# Mutating an antibody Fv against a Sphingomonas PilZ domain-containing protein

The target was a PilZ domain-containing protein from Sphingomonas: MSVQPIDAHEQRANLRLTLHAEGRLSEPYAGQHGIELLDISSTGARISTYRRFHTGQTLYLTVDQLRSIKCEVRWSRPGEVGVAFERPLHVAILEHLAAAHRT

The starting Fv, numbered sequentially along each chain, was: VH: EVQLVQSGAEVKKPGSSVKVSCKASGYTSNNYSISWVRQAPGQGLEWMGVIAIIFDETNYAQKFQGRVTITADESTSTAYMELSSLRSEDTAVYYCARTSGDGYGVFDYWGQGTLVTVSS VL: NFMLTQPHSVSESPGKTVTISCTRSSGSIRDDPVQWYQQRPGSAPTTVIYEDNKRPSGVPDRFSGSIDSSSNSASLTISGLKTEDEADYYCQSYDSRTKQFVFGGGTKLTVL

Computed backbone of the complex, before any changes:
Amino acid sequence: MSVQPIDAHEQRANLRLTLHAEGRLSEPYAGQHGIELLDISSTGARISTYRRFHTGQTLYLTVDQLRSIKCEVRWSRPGEVGVAFERPLHVAILEHLAAAHRT
Amino acid sequence: EVQLVQSGAEVKKPGSSVKVSCKASGYTSNNYSISWVRQAPGQGLEWMGVIAIIFDETNYAQKFQGRVTITADESTSTAYMELSSLRSEDTAVYYCARTSGDGYGVFDYWGQGTLVTVSS
Amino acid sequence: NFMLTQPHSVSESPGKTVTISCTRSSGSIRDDPVQWYQQRPGSAPTTVIYEDNKRPSGVPDRFSGSIDSSSNSASLTISGLKTEDEADYYCQSYDSRTKQFVFGGGTKLTVL
Repeated sequence: MSVQPIDAHEQRANLRLTLHAEGRLSEPYAGQHGIELLDISSTGARISTYRRFHTGQTLYLTVDQLRSIKCEVRWSRPGEVGVAFERPLHVAILEHLAAAHRT
Repeated sequence: EVQLVQSGAEVKKPGSSVKVSCKASGYTSNNYSISWVRQAPGQGLEWMGVIAIIFDETNYAQKFQGRVTITADESTSTAYMELSSLRSEDTAVYYCARTSGDGYGVFDYWGQGTLVTVSS
Repeated sequence: NFMLTQPHSVSESPGKTVTISCTRSSGSIRDDPVQWYQQRPGSAPTTVIYEDNKRPSGVPDRFSGSIDSSSNSASLTISGLKTEDEADYYCQSYDSRTKQFVFGGGTKLTVL
């Protein structure tokens, strides 16, 4: 057998799309602003923005007219923020984003 | 065009309540918040609280916690601010202001203001 | 919550330049974007600067905003002063930690 053993759960958990997609981040009281989505997985995203956010802050991410995604800030650094999703994204959402932003 | 139109001036006695309305028009989305900001004669702007329309969530300035209630009726695009146990110090112009759009935490539209006078 | 402190008044002659400061009491001025509003007597405030240094459509480019980390402050600068610039000016931020909106105390600008 030449096939490397790959756990299906590990493959799905590690799927991460690198892309340059325009999106918006929303804070319930403060409004929304434009961002660039740099990568996304079923559990989180890395986002380009000049805004700084606080770890634990709740935000809503919108990309490609998809329903907004509730997320929590995990880290923030100059030019970038990393977020975790409240619920893992369905694989169909990742497949849509891969198709819409390929090339 | 977005517009915020407030209810008319009110004269109230100490100990009573006032409810000011703020009707939004020209807006294509419910993804905004309405804050209430007051200004006593000759004084600065004082934030009172906010309602996030689509999330139906409110937050109040600590000074007004327990006396202010902010609500909204989406069917009429109208927000309300009710201030109870009125005192003479509550005499002010009360503004509603919207946060949304392409700014973070900016009030991009303001109502015309509602004068509330509290006197015995 | 942090506080935003402004001078009570400033004055300057037509054609000159004025700067209004807004000093943040705790945390970094860079943590939360600063807005500036102009309020003429009897009128609601209007935005002249948002997100530190951006101008809404229709605001003249003689209005500018800046941030200074060393003094922990924001500044509104108005060049080429006109008599119509005479108004009250407020800075404002949103404190994302407490979910509170914070206004400065306001500055009366007199154009002599």

Every structure and effect described here came from computational prediction, and none was measured.

1. The first variant changed VH Asn59 to Trp and VL Tyr94 to Ile. Both original residues rested against target Tyr29, and VL Tyr94 also contacted target Ala30 and hydrogen-bonded to target Glu27. Bearing these mutations, the Fv was predicted to bind far less strongly. It could not be placed reliably on the target, so there were no contacts to interpret. The starting design remained the incumbent, the best so far.

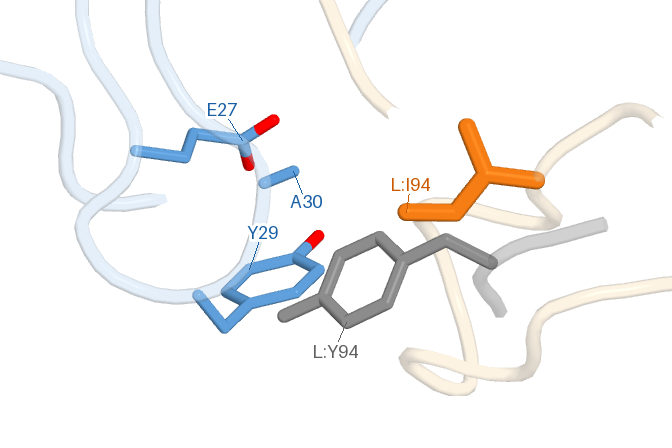
VL Tyr94 to Ile, with the old side chain in gray, the new in orange, and target Glu27, Tyr29 and Ala30 in blue. Each close-up shows one of several predicted models, with close polar atoms joined by dashes; some don't hold up in repeat predictions, and the text doesn't count them.

2. This variant combined VH Ala52 to Gly, VH Gly105 to Tyr and VL Arg97 to Phe. The alanine had touched target Pro28 and Tyr29, the glycine had shared a backbone hydrogen bond with target Ala30, and the arginine had hydrogen-bonded to target His54. As a result of the mutations, predicted affinity decreased. VH Tyr105 hydrogen-bonded to target Glu27, but both earlier bonds disappeared, and the other new residues only grazed the target. The combined losses probably outweighed the gains.

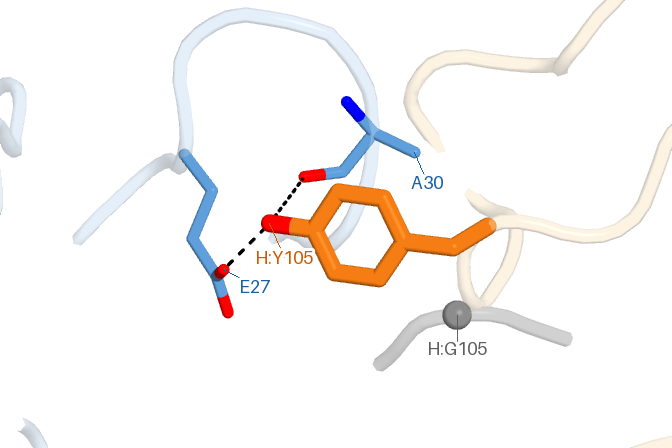
VH Gly105 to Tyr, with target Glu27 and Ala30.

3. VH Asp102 to Ser removed a negative charge from a CDR-H3 residue that only brushed target Gln32. Modelled in complex with the target, the variant was seemingly a weaker binder. Serine brushed the same residue, while VH Tyr104 lost contacts with target Glu27, Ala30 and Gln57. The effect may have been indirect, but the contacts did not settle its cause.

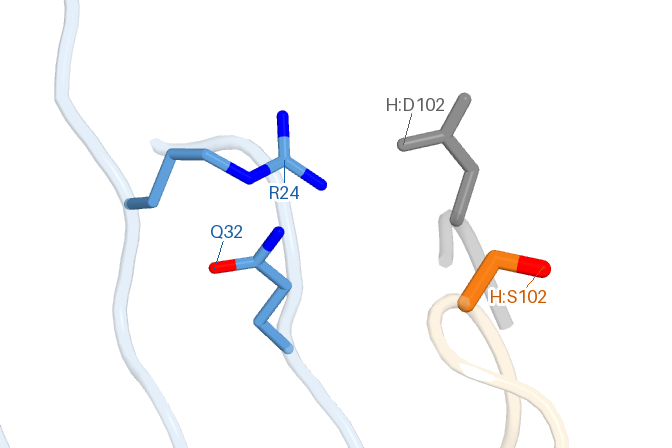
VH Asp102 to Ser, with target Arg24 and Gln32.

4. VL Tyr94 to Thr replaced the CDR-L3 ring that lay against target Glu27, Tyr29 and Ala30 and hydrogen-bonded to the glutamate. With this mutation, the Fv was expected to bind far less tightly. No dependable complex emerged. Threonine keeps a hydroxyl, but it was probably too short to reach the glutamate or fill the ring's space.

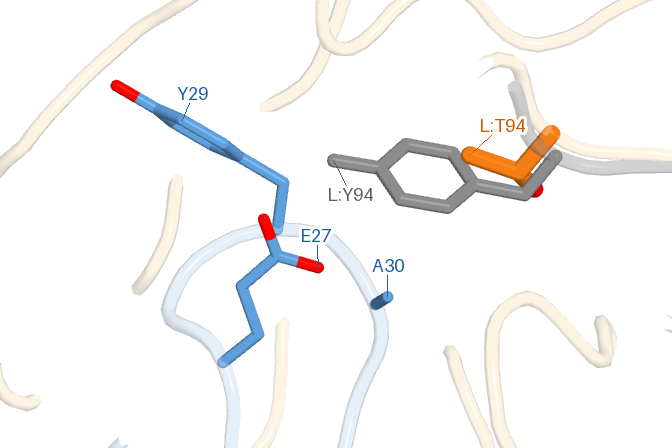
VL Tyr94 to Thr, with target Glu27, Tyr29 and Ala30.

5. VL Lys99 to Asp reversed the charge of a CDR-L3 residue lying against target Tyr29. In the computational screen, it was predicted to strengthen binding, and the variant became the incumbent. Aspartate kept that contact, VH Phe55 reached target Ser26, and VH Glu57 hydrogen-bonded to target Tyr60, although VH Tyr104 lost the same contacts as in variant 3. The shorter, acidic side chain may have let CDR-H2 settle more closely.

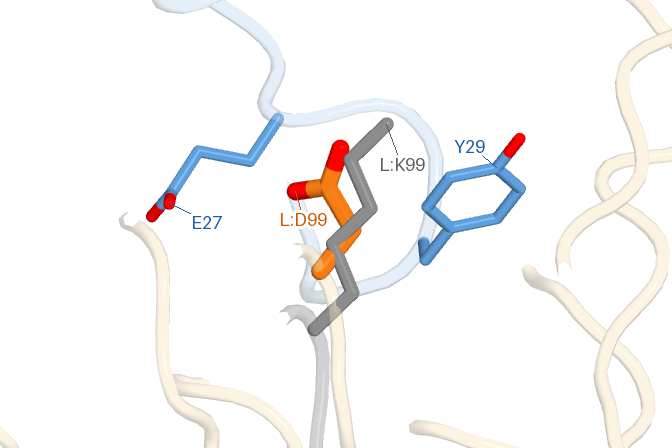
VL Lys99 to Asp, with target Glu27 and Tyr29.

6. VH Thr99 to Ile altered a CDR-H3 residue that hydrogen-bonded to the backbone of target Tyr29. The calculations indicated that this disfavored complex formation. Isoleucine leaned on target Ala30 instead. Having no hydroxyl, it could not keep the hydrogen bond, which was probably worth more here than the added nonpolar contact.

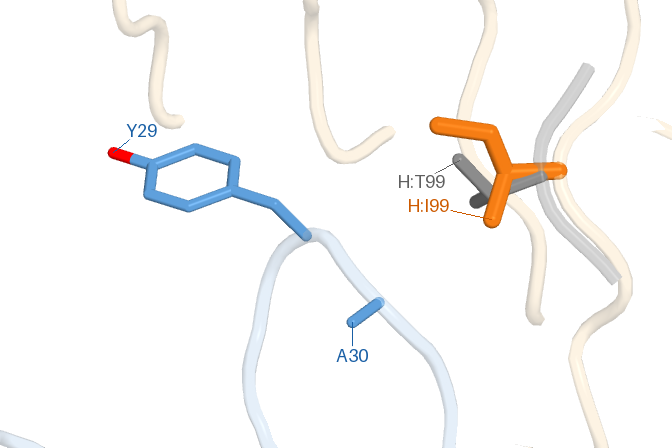
VH Thr99 to Ile, with target Tyr29 and Ala30.

7. VH Gly103 to Ile, VL Arg30 to Asp and VL Asp99 to Glu came together. The glycine had skimmed target Ala30, Gly31 and His33, the arginine had no lasting target contact, and the aspartate had touched target Tyr29. Bearing all three mutations, the Fv was predicted to bind more strongly and became the incumbent. VL Glu99 still touched target Tyr29, VH Ile103 grazed target Ala30, and VL Asp30 remained unengaged. VH Tyr32 gained contacts along target Glu27 to Tyr29, while VH Thr99 lost its hydrogen bond. This rearrangement may have helped, but no single mutation could be credited.

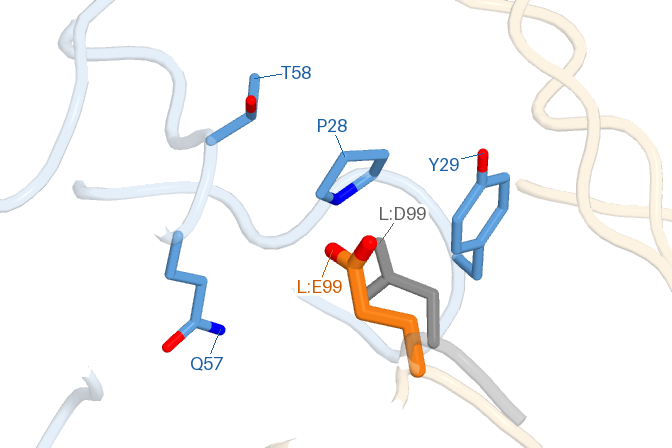
VL Asp99 to Glu, with target Pro28, Tyr29, Gln57 and Thr58.

8. VH Tyr104 to Arg replaced a CDR-H3 residue that hydrogen-bonded to target Glu27 and Arg51 and covered target Ala30, Gly31 and His33. Predicted affinity roughly held, and the incumbent stayed. Arginine formed a salt bridge with target Glu27, and VH Asp102 formed one with target Arg24. These gains were plausibly offset by narrower packing and by the new positive charge lying close to target Arg51.

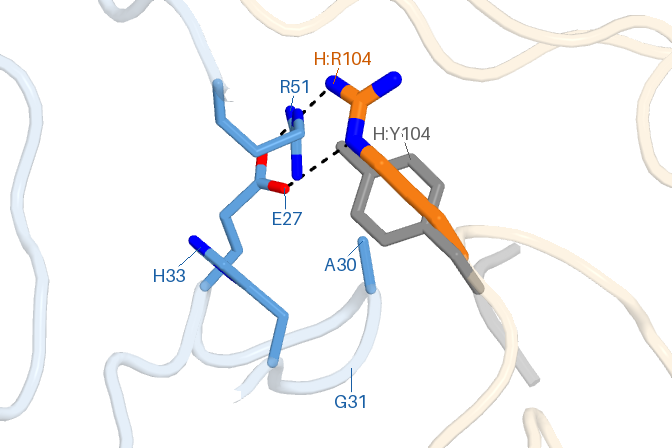
VH Tyr104 to Arg, with target Glu27, Ala30, Gly31, His33 and Arg51.

9. VH Asp102 to Leu was paired with VL Phe101 to Leu. The aspartate had made glancing contact with target Gln32, and the phenylalanine had pressed against target Tyr29. Modelled with the target, this variant appeared to be a far weaker binder. Its placement was too uncertain to interpret. Losing a ring beside target Tyr29 could have mattered, but so could losing the aspartate, as variant 3 suggested.

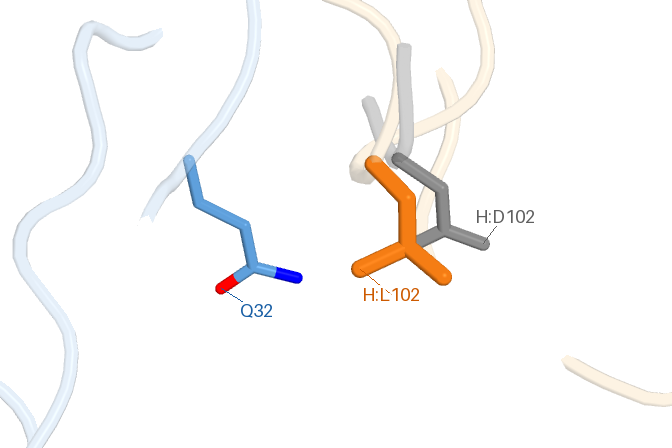
VH Asp102 to Leu, with target Gln32.

10. This variant carried VH Tyr32 to Asn, VH Ser33 to Tyr and VL Tyr94 to Met. In CDR-H1, the tyrosine had stretched along target Glu27 to Gly31, and the serine had hydrogen-bonded to the backbone of target Tyr29. VL Tyr94 had touched target Tyr29 and Ala30. With these mutations, the Fv was expected to bind far less tightly. No reliable binding arrangement was found, perhaps because several neighbors of target Tyr29 changed shape at once.

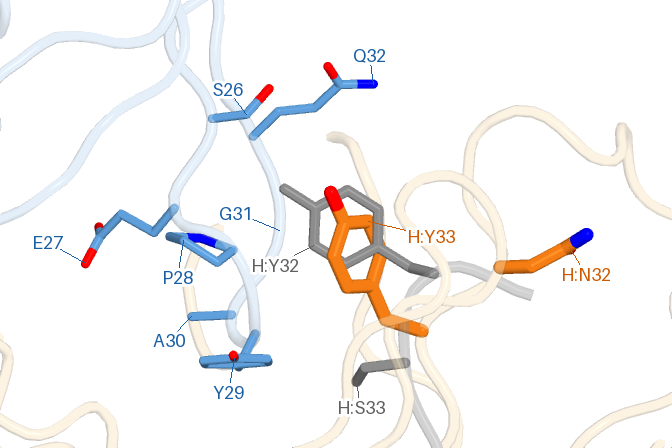
VH Tyr32 to Asn and VH Ser33 to Tyr, with target Ser26 through Gln32.

11. VH Tyr104 to Lys again replaced the ring that linked target Glu27 and Arg51. The screen predicted weakened binding. Lysine touched both residues and, like arginine, formed a salt bridge with the glutamate while giving up the wider packing. Charge alone therefore seemed insufficient, and arginine's flat guanidinium group may have been the closer substitute for a ring.

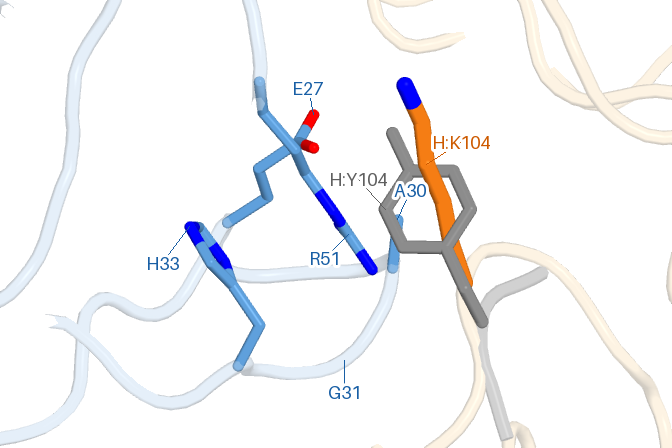
VH Tyr104 to Lys, with target Glu27, Ala30, Gly31, His33 and Arg51.

12. VH Ile53 to Pro accompanied VL Asp32 to Glu. The isoleucine, in CDR-H2, had no persistent target contact, while the aspartate, in CDR-L1, formed a salt bridge with target Arg51. The calculations indicated that the pair favored complex formation, making this variant the incumbent. Glutamate kept the bridge, and proline stayed out of steady contact. VH Asn31 gained a hydrogen bond to target Gln32 and VL Phe101 reached target Ala30, while VH Tyr32 lost the contacts gained in variant 7. A longer acid or a stiffer loop could have helped, but their effects were not separated.

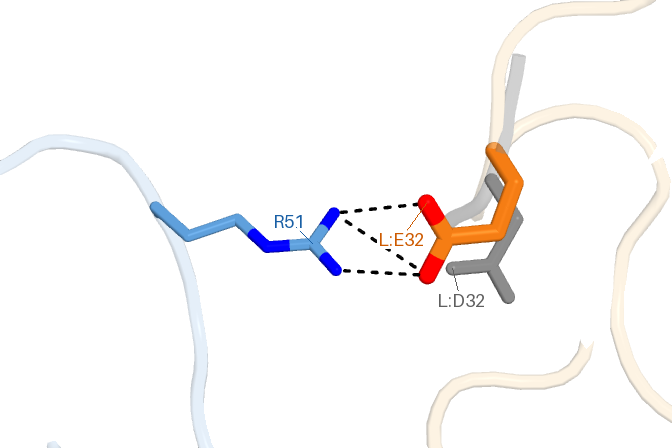
VL Asp32 to Glu, with target Arg51.

13. VH Thr99 to Ile recurred, now in an incumbent whose threonine only skimmed target Tyr29. Bearing this mutation, the Fv was predicted to bind about as strongly, and the incumbent was retained. Isoleucine again leaned on target Ala30. Unlike in variant 6, the threonine had no hydrogen bond to the target to lose, which probably explained the different outcome.

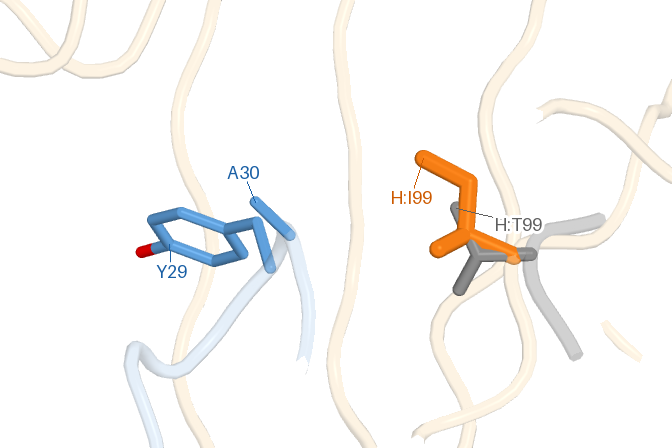
VH Thr99 to Ile, with target Tyr29 and Ala30.

14. VH Phe55 to Leu changed a CDR-H2 residue that spanned target Ser26, Pro28 and Tyr60. As a result, predicted affinity fell sharply. Leucine still touched the latter two but missed the serine. VH Ala52 and Glu57 also lost contact with target Pro28, and the glutamate lost its hydrogen bond to target Tyr60. The broad, flat ring had probably helped seat the whole loop.

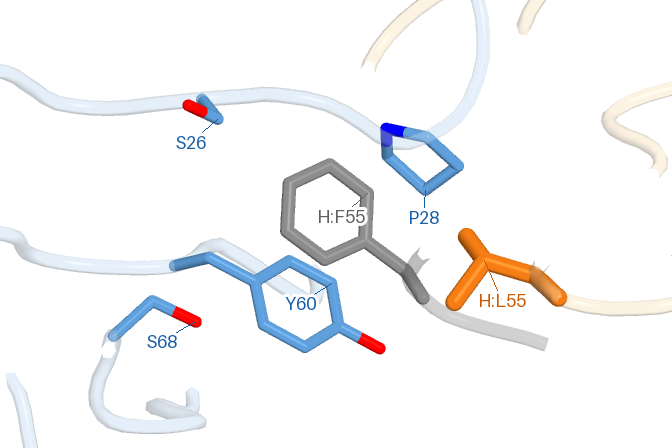
VH Phe55 to Leu, with target Ser26, Pro28, Tyr60 and Ser68.

15. VH Phe55 to His was combined with VH Thr58 to Arg. The phenylalanine had covered target Ser26, Pro28 and Tyr60, and the threonine's backbone had hydrogen-bonded to target Tyr29. The modelled variant was seemingly a weaker binder and was not kept. Arginine preserved the backbone bond, but histidine rested only on target Tyr60. A smaller, more polar ring may have suited this patch poorly, although the arginine could also have contributed.

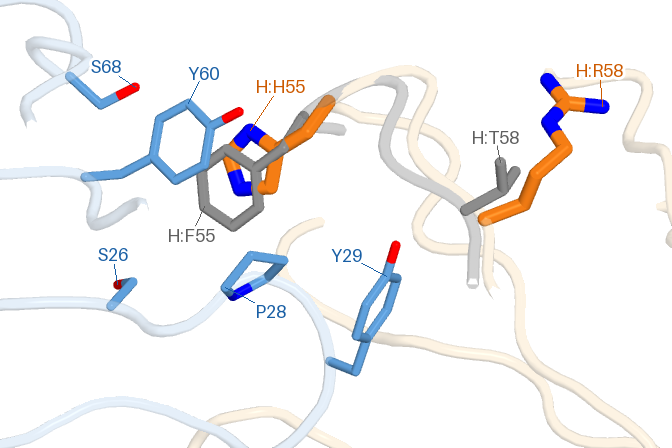
VH Phe55 to His and VH Thr58 to Arg, with target Ser26, Pro28, Tyr29, Tyr60 and Ser68.

Variant 12 was the best overall and was predicted to bind far more strongly than the start. It carried VH Ile53 to Pro, VH Gly103 to Ile, VL Arg30 to Asp, VL Asp32 to Glu and VL Lys99 to Glu.

Its sequence was: VH: EVQLVQSGAEVKKPGSSVKVSCKASGYTSNNYSISWVRQAPGQGLEWMGVIAPIFDETNYAQKFQGRVTITADESTSTAYMELSSLRSEDTAVYYCARTSGDIYGVFDYWGQGTLVTVSS VL: NFMLTQPHSVSESPGKTVTISCTRSSGSIDDEPVQWYQQRPGSAPTTVIYEDNKRPSGVPDRFSGSIDSSSNSASLTISGLKTEDEADYYCQSYDSRTEQFVFGGGTKLTVL

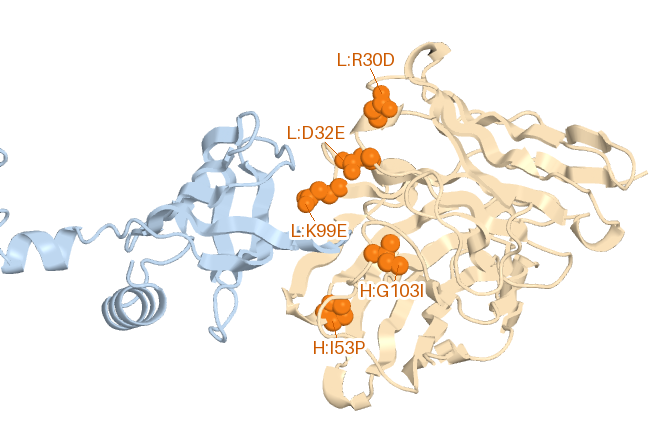
The final complex, with the target in pale blue, the Fv in pale orange, and side chains that differ from the start as orange spheres.

The predictions favored a binder that enclosed the target loop of Pro28, Tyr29 and Ala30. Aromatic side chains at VH Phe55 and VL Tyr94 had the clearest support, since replacing either alone was very costly. VL Phe101 also lined this loop, and VH Ser33, Thr58 and Gly105 held it through hydrogen bonds involving backbone atoms, though none of these was tested alone. At VH position 104, tyrosine suited target Glu27 and Arg51, and arginine was tolerated.

Around that core, the predictions favored acids: aspartate over lysine at VL position 99, where glutamate was also accommodated, and aspartate over serine at VH position 102. The best model also paired VL Glu32 with target Arg51 and VH Glu57 with target Lys70. The predictions argued against shrinking the central aromatic residues, placing lysine at VH position 104, or trading VH Thr99 for a nonpolar residue while it still hydrogen-bonded to the target.